# Nanobody variants against the S4 RNA-binding domain of uS4c

The target is the S4 RNA-binding domain of small ribosomal subunit protein uS4c from Euglena gracilis.

Target sequence: MRLDNIVHRIGFAPTIMAAKQLINHGHICVDDKVINIPSFICQPKSIIKPKKSTVSENVIQKNIESKEL

Starting nanobody, numbered sequentially along the chain: EVQLVESGGGLVQPGGSLRLSCAASGFDMSKALLSWVRQAPGKGLEWVATIGSSGHEIDYVDSVKGRFTISRDNAKKSLYLQMNSLRAEDTAVYYCAAFIPISPDGNYLIYFRGQGTLVTVSS

All structures and binding effects here are computed, not measured.

## Trial 1: Leu109Lys

Let's talk about Leu109Lys. In the starting design, our first template, CDR3 residue Leu109 rests against target Phe12 and shares a backbone hydrogen bond with target Ile48. The change is predicted to hurt binding badly and is dropped. No reliable bound structure emerges, probably because lysine brings a charge into a hydrophobic patch.

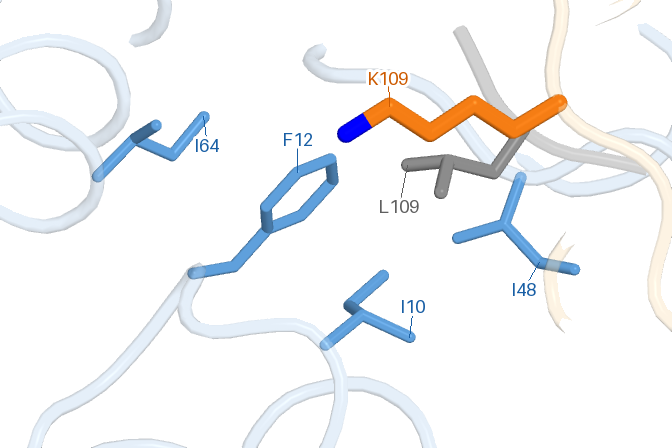
Leu109Lys laid onto the template's pose, with the old side chain gray, the new one orange, and target Ile10, Phe12, Ile48 and Ile64 blue. Here and below, any dashes link polar atoms that lie close in one sampled model; the text goes by what most predictions agree on, which may be fewer bonds.

## Trial 2: Leu33Tyr + Leu109Phe

Leu33 in CDR1 only grazes target Arg9 and Ile10, while Leu109 sits on target Phe12. In terms of predicted binding, Leu33Tyr + Leu109Phe leaves the binder on par with the template, which stays. Tyr33 now presses against target Arg9 and Ile10, and Phe109 adds target Ile10 while keeping its earlier contacts. The two rings seem to fit, but together their extra contacts bring no net gain.

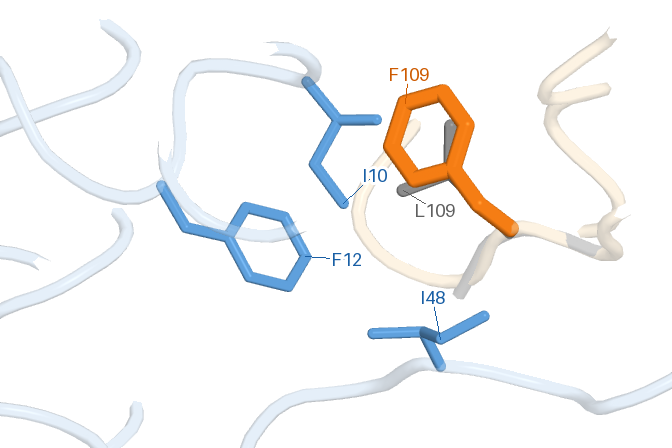
Leu109Phe beside target Ile10, Phe12 and Ile48.

## Trial 3: Tyr111Glu

Tyr111 in CDR3 nestles against target Met1, Cys42, Gln43 and Pro44, and its backbone hydrogen-bonds to that of target Lys45 and Ser46. The modelled interaction of the Tyr111Glu variant is far weaker than the template's, so tyrosine stays. The binder has no dependable placement, likely because a charged carboxylate cannot replace the ring's broad packing surface.

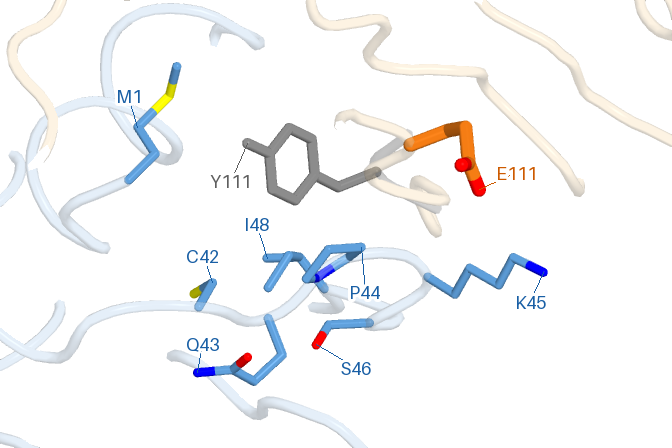
Tyr111Glu with target Met1, Cys42 through Ser46, and Ile48.

## Trial 4: Tyr111His

Let's talk about Tyr111His, which offers a different ring to target Met1, Cys42, Gln43 and Pro44. It is predicted to hurt binding severely and is not kept. The complex becomes uncertain, suggesting that aromatic character is insufficient when the ring is as small and polar as histidine's.

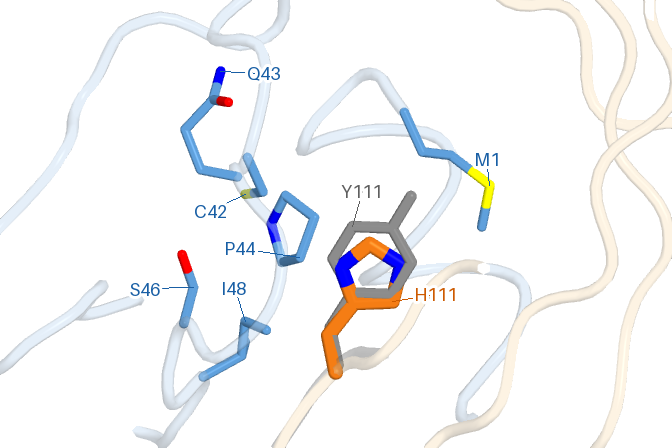
Tyr111His near target Met1, Cys42, Gln43 and Pro44.

## Trial 5: Asn107Gly

Asn107 in CDR3 touches target Pro50 and hydrogen-bonds to Gln61 on a target helix. For binding, Asn107Gly is expected to make the design inferior to the template, so asparagine remains. No clear binding arrangement is found. Glycine removes the side chain and frees the backbone, and either effect could unsettle the loop.

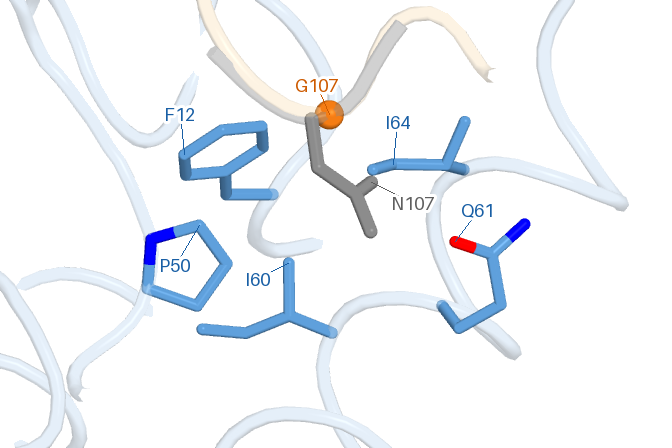
Asn107Gly with target Phe12, Pro50, Ile60, Gln61 and Ile64.

## Trial 6: Leu109Ile

Leu109 contacts target Phe12 and pairs its backbone with Ile48 on a target strand. The computed interaction of the Leu109Ile variant gains a great deal of strength, and this becomes the template. Ile109 keeps both contacts and also reaches target Ile10, although binder Asn107 loses its hydrogen bond to target Gln61. Isoleucine branches closer to the backbone, which may both fit this hydrophobic patch better and favor the extended shape needed for strand pairing.

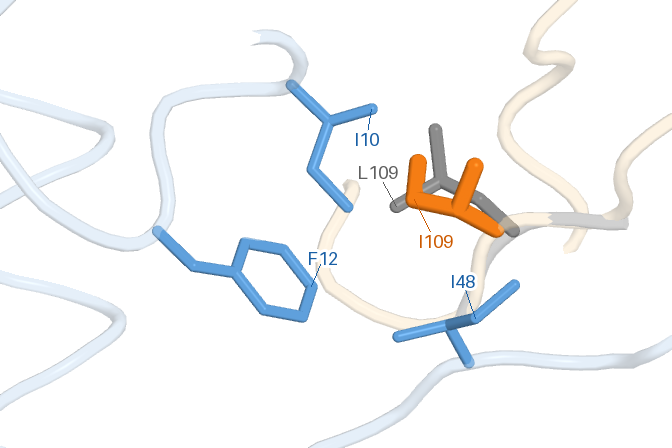
Leu109Ile beside target Ile10, Phe12 and Ile48.

## Trial 7: Tyr111Ala

Consider Tyr111Ala, which cuts the side chain lying against target Met1, Cys42, Gln43 and Pro44 down to a methyl group. Predicted binding suffers greatly, and the template stands. No trustworthy pose remains. Alanine can still form backbone hydrogen bonds, so the missing ring is the likely cause.

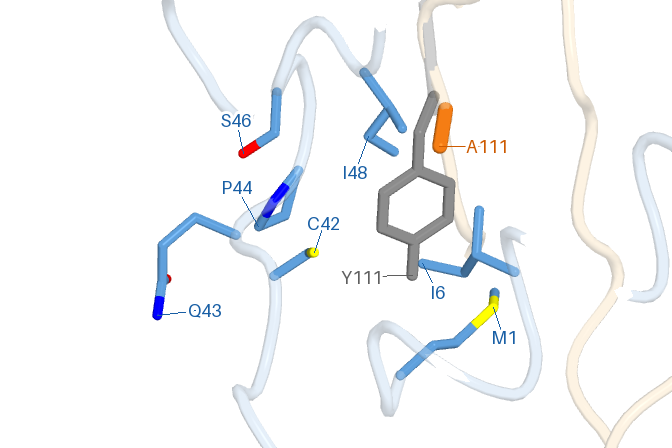
Tyr111Ala near target Met1, Ile6, Cys42, Gln43 and Pro44.

## Trial 8: Phe112Tyr

Phe112 in CDR3 leans on target Lys45. In terms of modelled binding, Phe112Tyr is about level with the template and is not adopted. Tyr112 makes the same contact, and binder Asp105 gains a backbone hydrogen bond to target Gln61. The ring probably does the work here, with the hydroxyl adding little.

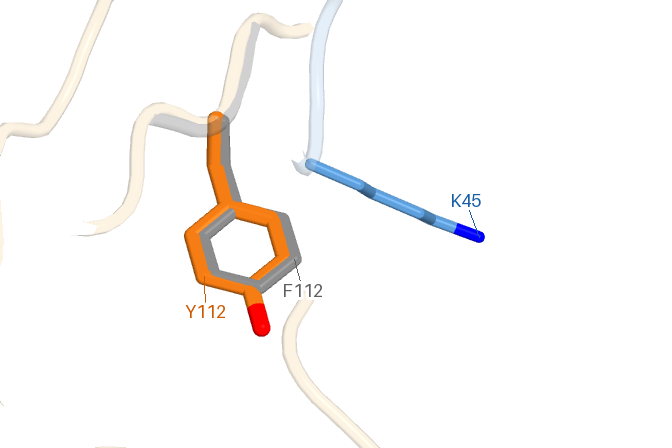
Phe112Tyr next to target Lys45.

## Trial 9: His56Met

His56 in CDR2 lies against target Leu69. The interaction made by the His56Met variant keeps roughly the template's predicted strength, and histidine stays. Met56 has no lasting contact with the target, which suggests that the histidine's contact contributes little.

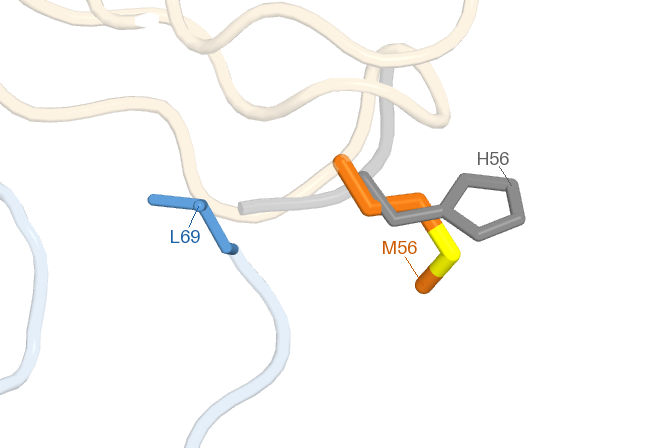
His56Met with target Leu69.

## Trial 10: Ser54Phe

Let's talk about Ser54Phe, at a CDR2 position with no consistent target contact. It leaves computed binding about the same and is not carried forward. Phe54 just brushes target Glu68, while binder Asp105 picks up a backbone hydrogen bond to target Gln61. A charged loop residue presumably offers little to a hydrophobic ring.

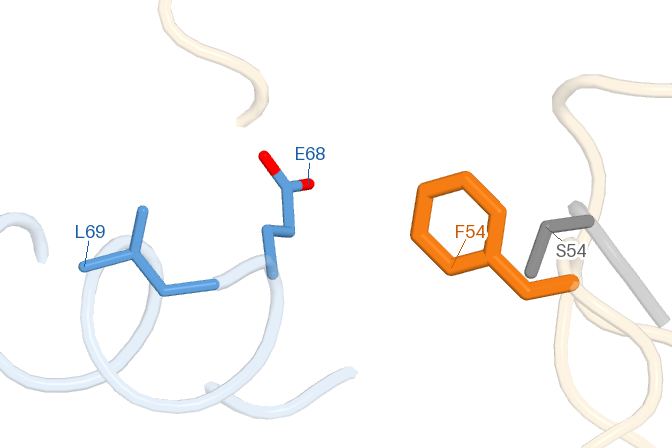
Ser54Phe near target Glu68 and Leu69.

## Trial 11: Asn107His

In this template, Asn107 simply rests on target Pro50. As far as predicted binding goes, Asn107His puts the binder on par with the template, which is retained. His107 keeps that contact, adds one with the target's Glu57 and hydrogen-bonds to target Gln61. The cost of stripping water from these polar groups may offset the new interactions.

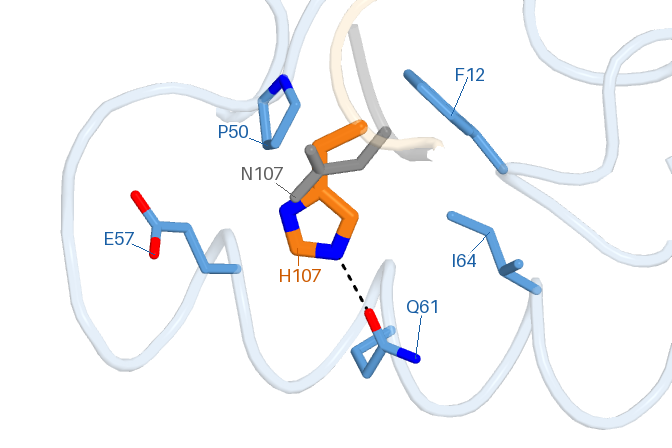
Asn107His with target Phe12, Pro50, Glu57, Gln61 and Ile64.

## Trial 12: Gly52Ser

Gly52 in CDR2 makes no persistent contact with the target. The modelled interaction of the Gly52Ser variant gains strength over the template, and the change is carried forward. Ser52 makes no persistent contact either, so contacts don't explain the gain. One possibility is that replacing a flexible glycine steadies CDR2.

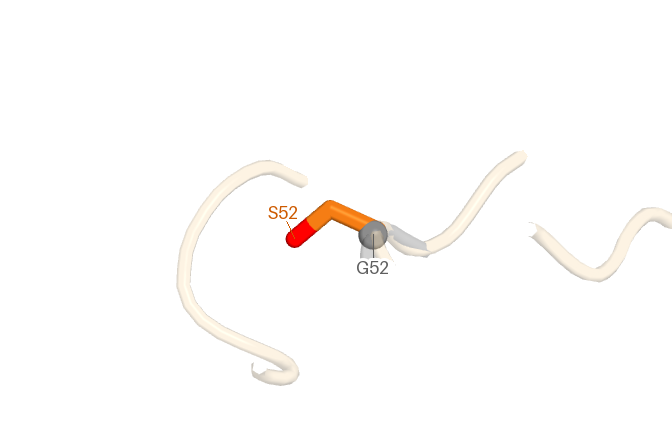
Gly52Ser, with no target residue close enough to draw.

## Trial 13: Ile109Leu + Tyr111Asn

Take Ile109Leu + Tyr111Asn. Ile109 covers target Ile10 and Phe12, Tyr111 covers target Met1 and Cys42 through Pro44, and both pair with the target's backbone. The combination is predicted to hurt binding heavily and is discarded. No convincing complex forms in the model. Both changes plausibly contribute, since one reverses trial 6 and the other swaps a large ring for a small amide, but this trial cannot separate them.

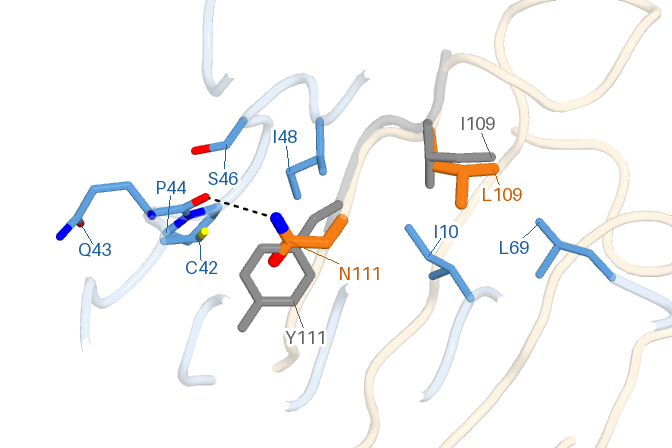
Ile109Leu + Tyr111Asn with target Ile10, Cys42 through Pro44, Ser46, Ile48 and Leu69.

## Trial 14: Pro101Leu + Tyr108Ser

Within CDR3, Pro101 has no regular target partner and Tyr108 lies on target Lys49. In terms of predicted binding, Pro101Leu + Tyr108Ser makes the binder superior, and the pair joins the template. Leu101 lightly touches target Leu69, Ser108 skims target Ile48 and Lys49, and binder Ile109 now packs against target Leu69 too. Removing a rigid proline and a bulky ring may let the loop settle differently, though neither change can be credited alone.

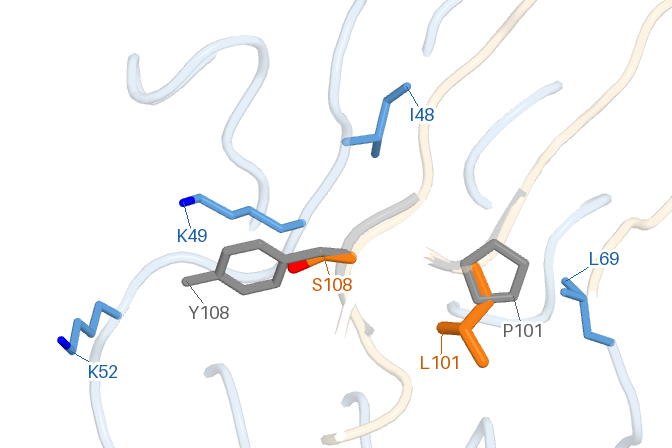
Pro101Leu + Tyr108Ser with target Ile48, Lys49, Lys52 and Leu69.

## Trial 15: Ser52Thr

In the current template, Ser52 sits against target Glu68. The interaction made by the Ser52Thr variant is expected to keep about the same strength, so serine stays. Thr52 hydrogen-bonds to target Glu68 and packs against both it and target Leu69, while the binder's Glu57 stops packing against that glutamate. These gains and losses may roughly cancel.

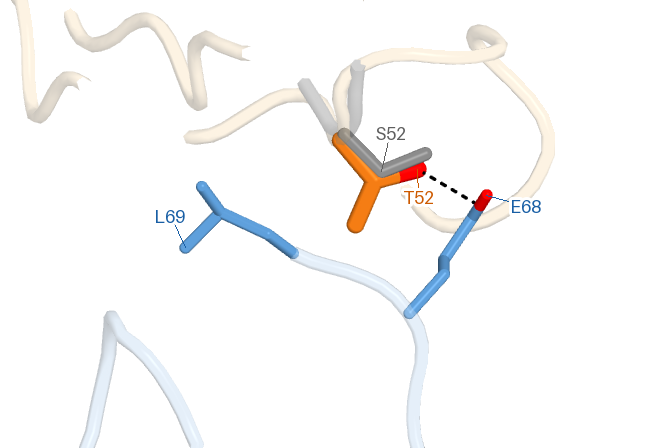
Ser52Thr beside target Glu68 and Leu69.

## Trial 16: Ser54Asn + Asn107Gly

Let's talk about Ser54Asn + Asn107Gly. Ser54 now hydrogen-bonds to target Glu68, and Asn107 still touches target Pro50. The pair hurts predicted binding and is dropped. Asn54 only grazes target Glu68, which also loses contact with binder Ser52 and Glu57, and Gly107 makes just glancing contacts with target Phe12 and Ile48 through Pro50. Looser contact at both sites probably outweighs any relief from separating the two glutamates. Asn107Gly alone is unfavorable in trial 5, but the share due to Ser54Asn is unknown.

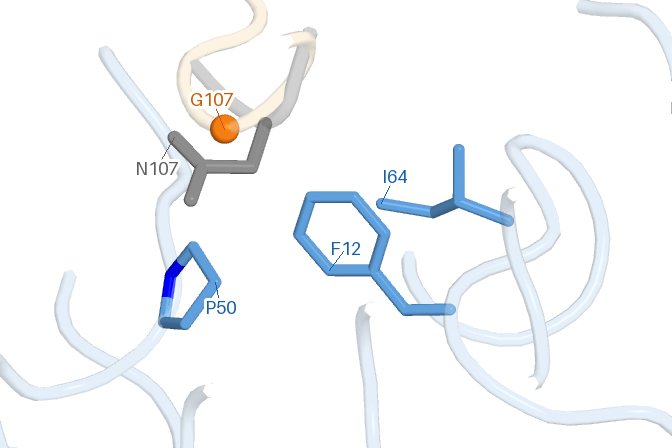
Asn107Gly near target Phe12, Pro50 and Ile64.

## Trial 17: Tyr111Lys

Tyr111 still lies against target Met1, Cys42, Gln43 and Pro44. In computed binding, Tyr111Lys makes the binder far inferior to the template and is rejected. The variant cannot be placed with confidence. Lysine has length, but its flexible chain and charged tip are probably poor substitutes for a flat ring.

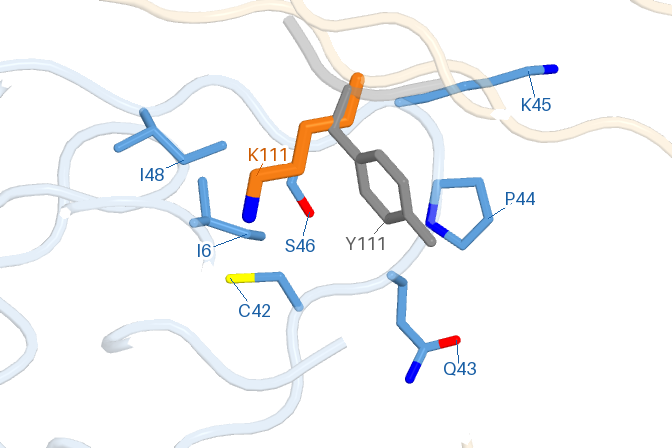
Tyr111Lys laid onto the template's pose, with target Ile6, Cys42 through Ser46, and Ile48.

## Trial 18: Tyr111Phe

Tyr111Phe removes only the hydroxyl from the side chain touching target Met1, Cys42, Gln43 and Pro44. The variant's predicted interaction loses strength against the template, so tyrosine is retained. Phe111 keeps the backbone hydrogen bonds to target Lys45 and Ser46 and most of the packing, but no longer reaches target Cys42. The six-membered ring seems sufficient to hold the pose, with the hydroxyl completing the fit.

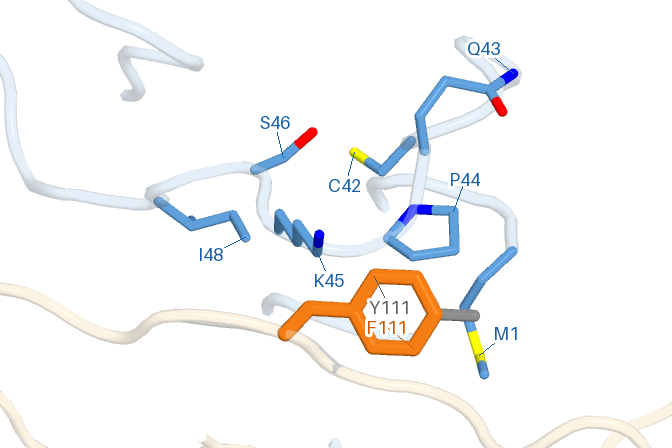
Tyr111Phe with target Met1, Cys42 through Ser46, and Ile48.

## The resulting design and what the target wants

The best design carries Gly52Ser + Pro101Leu + Tyr108Ser + Leu109Ile. It is predicted to bind far better than the start, with a confidently modelled interface.

Final sequence: EVQLVESGGGLVQPGGSLRLSCAASGFDMSKALLSWVRQAPGKGLEWVATISSSGHEIDYVDSVKGRFTISRDNAKKSLYLQMNSLRAEDTAVYYCAAFILISPDGNSIIYFRGQGTLVTVSS

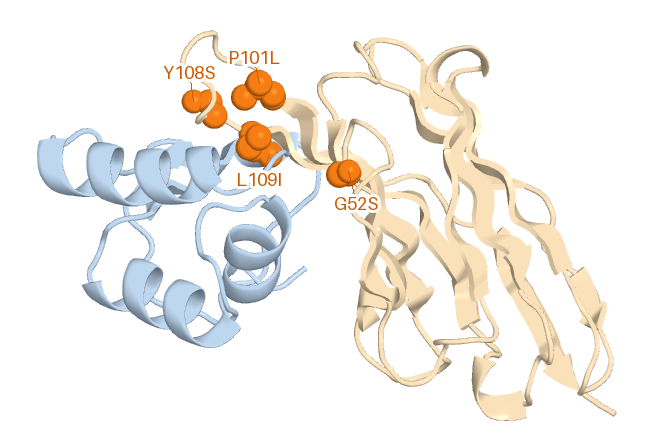
The whole final complex, with the target pale blue, the binder pale orange and side chains that differ from the start as orange spheres.

The predictions favor a CDR3 that pairs backbone to backbone with target Lys45, Ser46 and Ile48, anchored by binder positions 109 and 111. At 109 they prefer isoleucine, a branched hydrophobic residue that reaches target Ile10, Phe12 and Leu69. At 111 they prefer tyrosine, spanning target Met1 and Cys42 through Pro44, and even phenylalanine falls short.

Several unvaried binder residues support this core in the model. Phe99 covers target Met1, Ile6 and Ile10, Ile102 and Ile110 meet target Ile47, and Asp59 forms a salt bridge with target Arg9. From the framework, Val37, Trp47 and Arg113 touch target Met1, Arg9 and Pro44, respectively.

At the edges, the predictions favor serine or threonine at binder position 52, near target Glu68, asparagine or histidine at 107, against target Pro50, and Leu101 with Ser108 as a pair. They argue against lysine at 109, glycine at 107, and small or charged replacements at 111. Extra peripheral contacts often leave predicted binding unchanged, so the fit of the two anchors deserves attention first.